The target is the regulatory protein RecX from unclassified Gammaproteobacteria.

Target sequence: MLRQAALSLLAQREQSEGELLRKLGRRFPGFDSLKAEVIAQLQSDGLQSDVRLAESYVRYRSQRGQGPNKIRNELSQKGVASSLITESLNDESIDWVALARFVVEKRFGESLVSSDLEPKERARRSRFLQQRGFHYEHISAAL

Starting nanobody sequence: EVQLVESGGGVVQPGGSLRLSCVASRIDFSFNRMAWYRQTPGNQRDWLATITSDGNTIYADSVKGRFTVSRDNAKNTVYLQMNSLRPEDTALYYCRDALFDYWGQGTLVTVSS

All structures and outcomes described here are computed predictions of the binding interface, not measurements.

Mutating nanobody Asp54 to Glu, in CDR2, leaves the ranking essentially unchanged. Either carboxylate forms a salt bridge with target Arg52, so the extra length appears tolerable. The starting design remains the current lead.

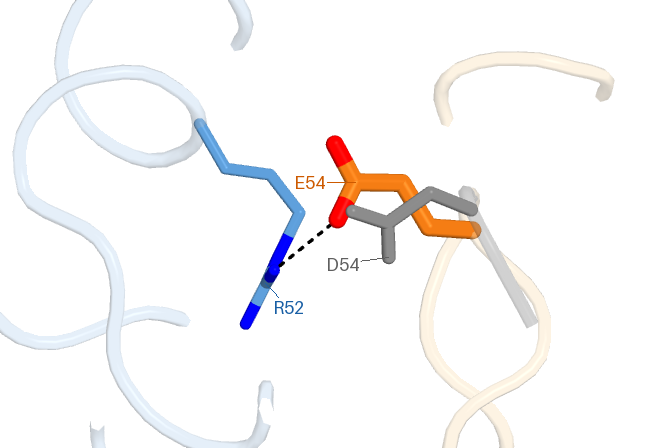
Asp54 to Glu beside target Arg52, with the old side chain gray, the new one orange and the target blue. Here and below, any dashes link polar atoms that lie close in one sampled model; the text follows the consensus of the predictions, so the two can differ.

A CDR2 double mutant, Thr50 to Ser with Asp54 to Ala, ranks far lower. In the current lead, Thr50 rests on target Ala11 and hydrogen-bonds to its backbone. The mutant cannot be placed reliably; losing the charge that pairs with target Arg52 is a plausible cause, though neither mutation is isolated.

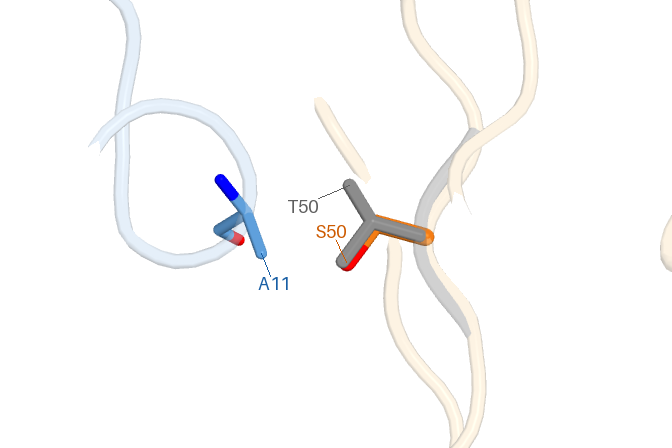
Thr50 to Ser near target Ala11, superposed on the earlier pose.

Phe31 to Lys in CDR1, combined with Phe100 to Gln in CDR3, is disfavored by the calculation. The rings originally lie against target Arg59 and Gln63, respectively. No dependable pose emerges, but a lysine near that arginine might be repelled.

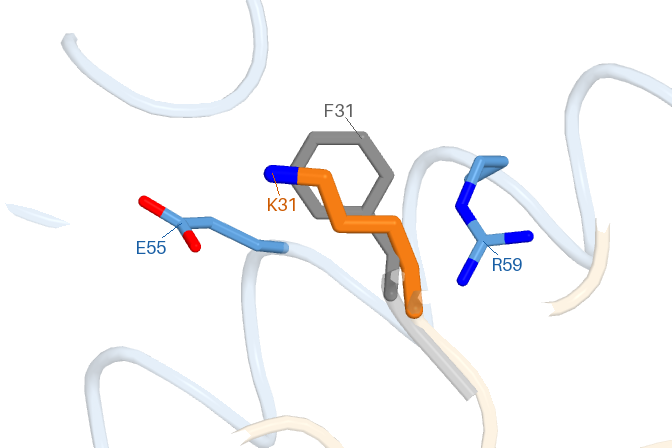
Phe31 to Lys with target Glu55 and Arg59.

With Arg33 to Ser in CDR1 and Ala98 to Val in CDR3, predicted affinity decreases sharply. Arg33 normally forms a salt bridge with target Glu14 and a hydrogen bond to the backbone of target Leu10, whereas Ala98 only grazes target Gln12. The arginine thus has more to lose, although the mutant's geometry is uncertain and either change could contribute.

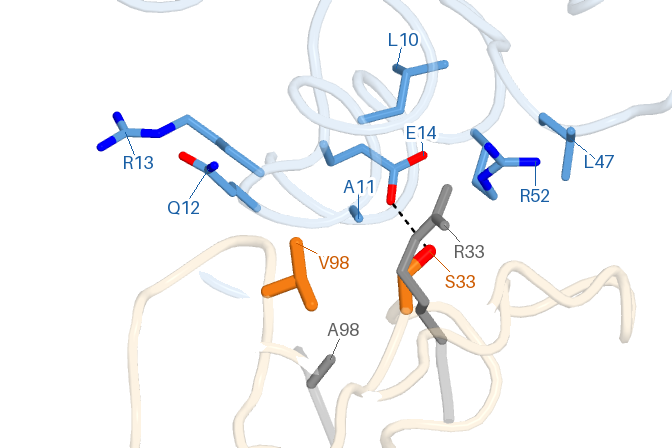
Arg33 to Ser and Ala98 to Val along target Leu10 through Glu14.

Ala98 to Gln comes out ahead in the prediction and becomes the current lead. The longer, amide-bearing residue hydrogen-bonds to the target backbone at Ala11 and Gln12 and lies against Gln12 and Arg13, while its own backbone pairs with that of target Glu14. Framework Tyr37 also gains a hydrogen bond to target Gln12. Satisfying these polar groups probably accounts for the gain.

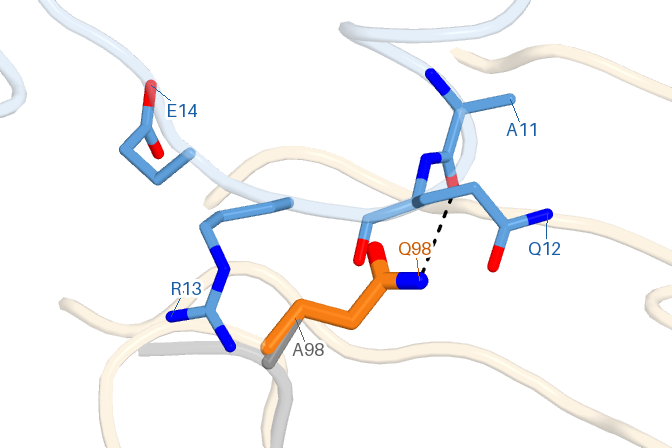
Ala98 to Gln with target Ala11 through Glu14, the old binder superposed on the new pose.

Leu99 to Arg, in CDR3, is computed to be strongly unfavorable. The leucine nestles against target Glu14, Ser56 and Tyr57, and its replacement yields no trustworthy arrangement. A long, charged side chain may not fit here, despite the nearby glutamate.

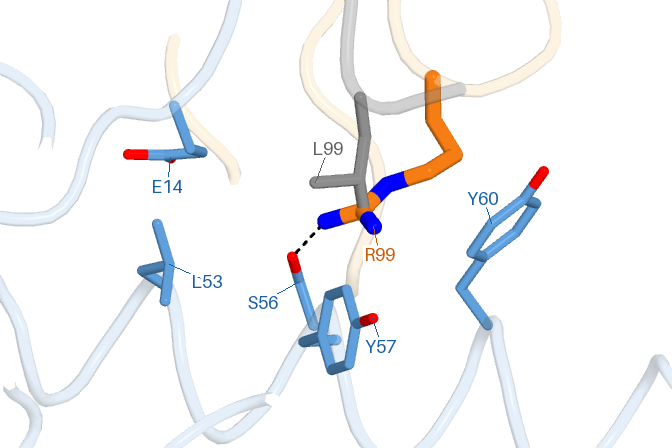
Leu99 to Arg among target Glu14, Ser56, Tyr57 and Tyr60.

The Asp54 to Tyr mutant falls far behind in the prediction. Its binding mode is unresolved, but a bulky, neutral ring cannot keep the salt bridge to target Arg52. Since glutamate is tolerated, the position appears to need a negative charge.

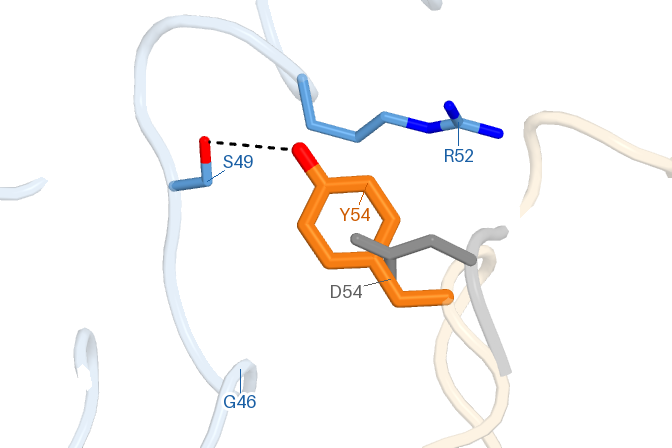
Asp54 to Tyr near target Gly46, Ser49 and Arg52.

Pairing Thr50 to Ser with Asp101 to Glu, in CDR3, gives a mutant that ranks lower. Ser50 keeps the hydrogen bond to the backbone of target Ala11, and Glu101 preserves the aspartate's salt bridge with target Arg13. The contacts do not explain the decline.

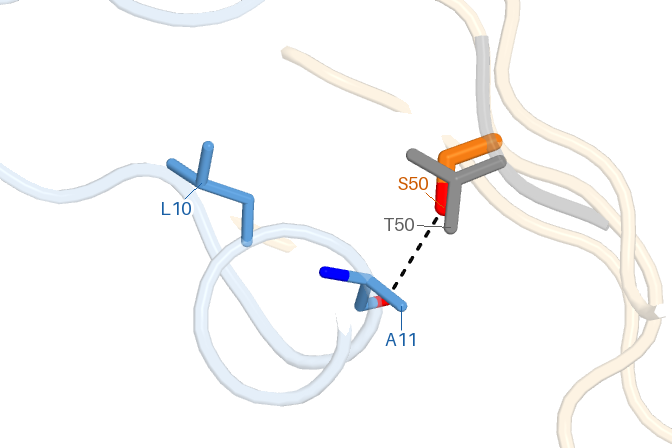
Thr50 to Ser beside target Leu10 and Ala11.

For Phe31 to Leu with Gln98 to Gly, predicted affinity decreases. Leu31 maintains the contacts with target Ser56 and Arg59. Gly98 retains only the backbone pairing with target Glu14, giving up the bonds to target Ala11 and Gln12, and nanobody Tyr37 loses its hydrogen bond too. This points toward the missing glutamine without excluding a cost from the leucine.

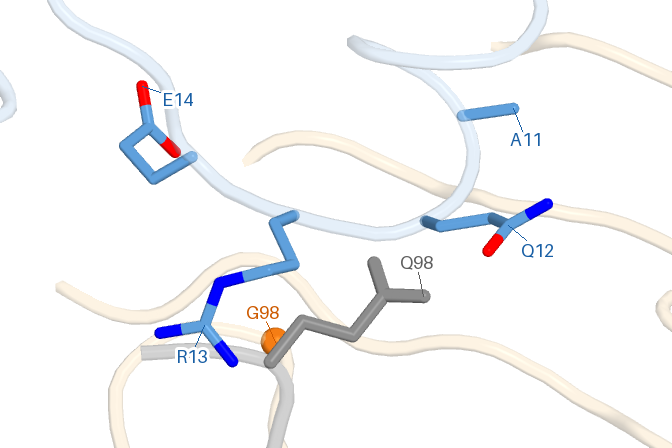
Gln98 to Gly facing target Ala11 through Glu14.

Gln98 to Ile, as a single mutation, is disfavored by the calculation. Isoleucine still leans on target Arg13, but the hydrogen bonds made by nanobody Gln98 and Tyr37 disappear. Added packing elsewhere does not compensate, suggesting that this site rewards hydrogen bonding over hydrophobic bulk.

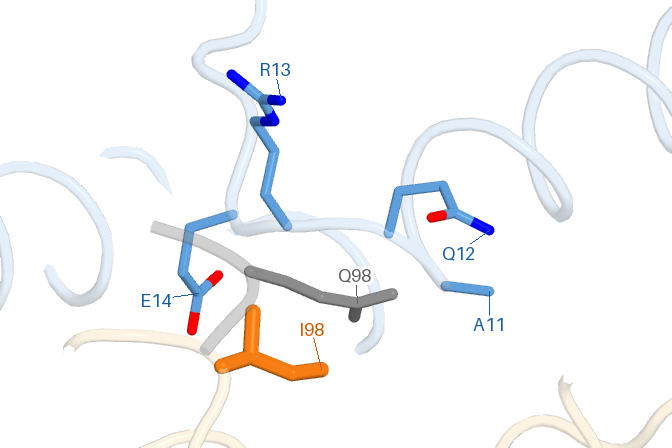
Gln98 to Ile alongside target Ala11 through Glu14.

The CDR3 mutations Asp101 to Tyr and Tyr102 to Arg together come out behind in the prediction. The salt bridge from Asp101 to target Arg13 gives way to glancing contact. Tyr102 had both packed against and hydrogen-bonded to target Tyr60, whereas Arg102 finds no consistent partner. Either loss could matter.

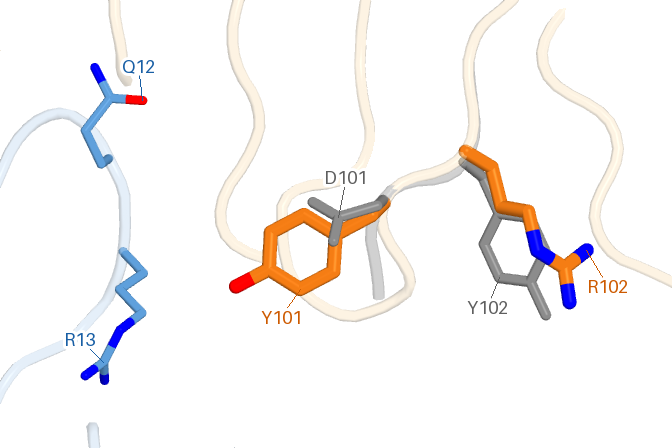
Asp101 to Tyr and Tyr102 to Arg with target Gln12 and Arg13, the old binder superposed on the new pose.

Changing Arg33 to Tyr makes the design rank far lower. The arginine spans target Arg13 and Glu14, pairs with the latter's charge and bonds to the target backbone at Leu10 and Leu47. The mutant has no well-defined pose, presumably because a rigid, neutral ring cannot reproduce this network.

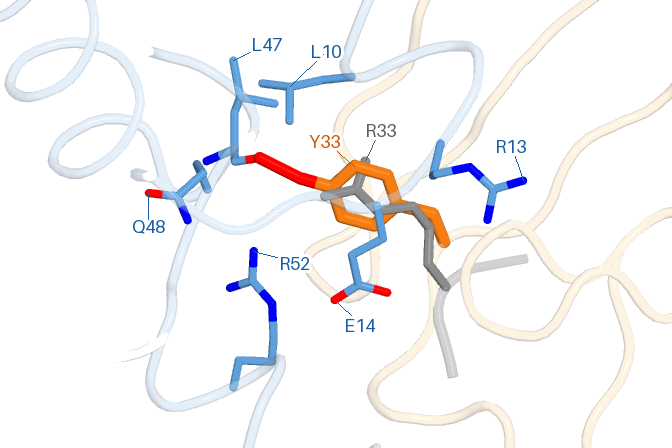
Arg33 to Tyr amid target Leu10, Arg13, Glu14 and Leu47.

Ser53 to Gly, in CDR2, is computed to be roughly neutral and is not retained. Serine only brushes target Arg52 and Ser56, so there seems little to lose, and glycine still skims the arginine.

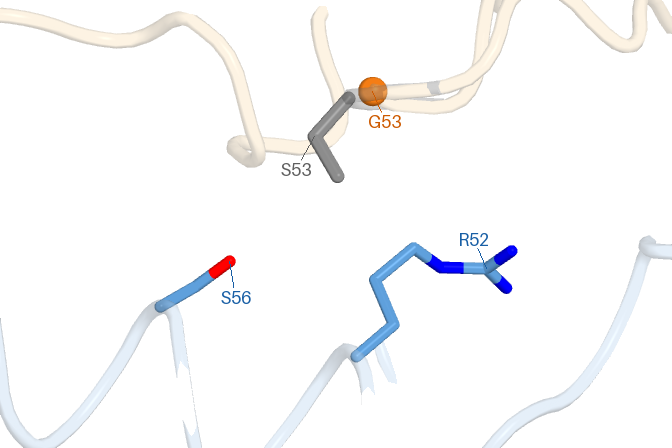
Ser53 to Gly near target Arg52 and Ser56.

Phe29 to Tyr, in CDR1, ranks about level with the current lead and is also set aside. Tyrosine reaches target Tyr60, where phenylalanine had no persistent contact. However, nanobody Phe31 loses its packing against target Arg59, and nanobody Arg26 approaches the like-charged target Arg64, so gains and losses may cancel.

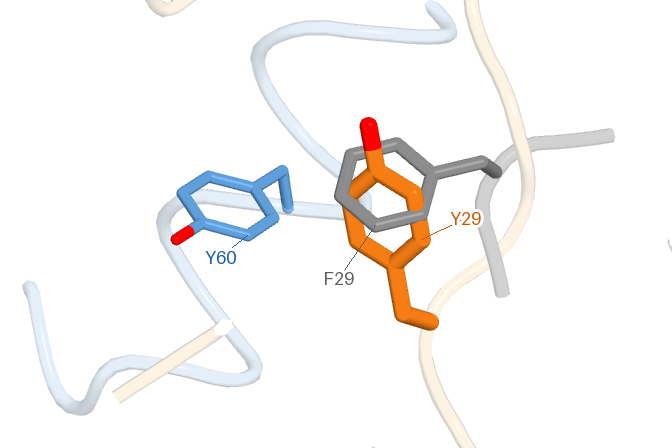
Phe29 to Tyr with target Tyr60, the old binder superposed on the new pose.

When Asn56 to Ala in CDR2 accompanies Leu99 to Asn in CDR3, predicted affinity increases, and both join Gln98 in the current lead. Ala56 stays against target Gly46 but lacks the former hydrogen bond to its backbone. Asn99 trades the leucine's packing for light contact with target Ser56 and Tyr60, and the bond from nanobody Tyr37 is absent. These losses do not explain the improvement, though they show that position 99 need not be hydrophobic.

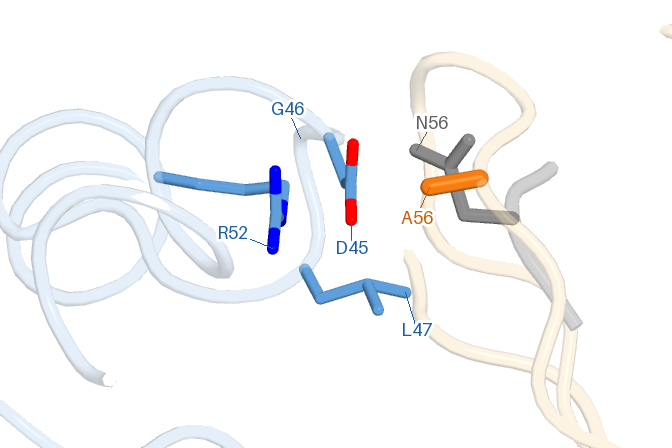
Asn56 to Ala beside target Asp45, Gly46 and Leu47.

Asn32 to Ser in CDR1 with Phe100 to Gly in CDR3 is strongly favored by the calculation, and this mutant becomes the current lead. Ser32 lightly touches target Tyr60, whereas asparagine had no stable partner. The ring's packing against target Tyr60, Gln63 and Arg64 is replaced by a hydrogen bond from the Gly100 backbone to that arginine. Nanobody Asp28 also gains a hydrogen bond to target Gln63, and nanobody Phe31 settles against target Glu55 and Ser56. Smaller residues may let the loops sit closer to the target helix, but neither mutation can be credited alone.

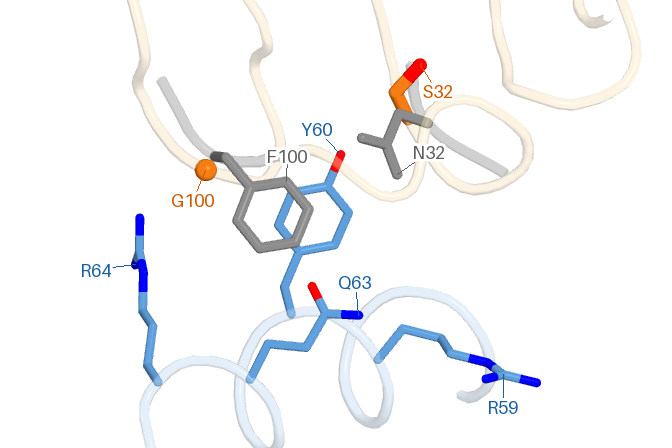
Phe100 to Gly and Asn32 to Ser with target Arg59, Tyr60, Gln63 and Arg64.

Arg33 to Ile plus Tyr102 to Arg is computed to be highly unfavorable. Ile33 touches target Glu14 but offers neither the salt bridge nor the bond to the backbone of target Leu10. Target Arg64 loses its hydrogen bonds to nanobody positions 102 and 100, and target Gln63 loses its bond to nanobody Asp28. A new bond from nanobody Arg96 to the backbone of target Gln12 appears insufficient to offset these losses.

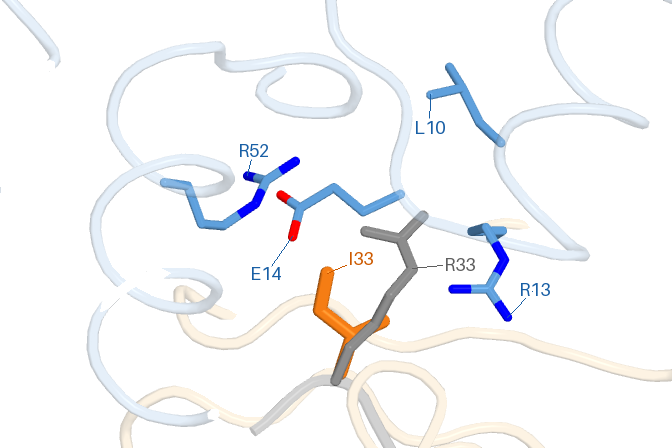
Arg33 to Ile with target Leu10, Arg13, Glu14 and Arg52.

The best design overall ranks far higher than the starting nanobody and carries Asn32 to Ser, Asn56 to Ala, Ala98 to Gln, Leu99 to Asn and Phe100 to Gly.

Final sequence: EVQLVESGGGVVQPGGSLRLSCVASRIDFSFSRMAWYRQTPGNQRDWLATITSDGATIYADSVKGRFTVSRDNAKNTVYLQMNSLRPEDTALYYCRDQNGDYWGQGTLVTVSS

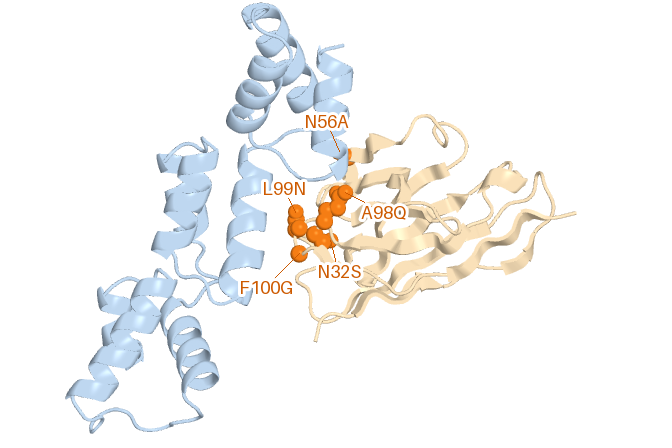
The final complex, with the target pale blue, the nanobody pale orange and the mutated side chains as orange spheres.

The predictions favor a binder that meets target Leu10 through Glu14 with polar groups: arginine at 33 for the glutamate and nearby backbone, and glutamine at 98 for further backbone hydrogen bonds. In the confidently modelled final interface, nanobody Tyr37, Trp47 and Thr50 also bond to this stretch. An acidic residue at 54, either aspartate or glutamate, suits target Arg52. Along the target helix from Glu55 to Arg64, the binder supplies packing from Phe31 and hydrogen bonds from Asp28, Asp97, Tyr102 and the Gly100 backbone.

The calculation also favors compact binder residues, Ser32 with Gly100 and Ala56 with Asn99, though the evidence covers only these pairs. The changes it argues against are replacing Arg33, removing the charge at 54, stripping the amide from 98 and placing arginine at 99. Arginine at 102 is also suspect, although it is never tested alone.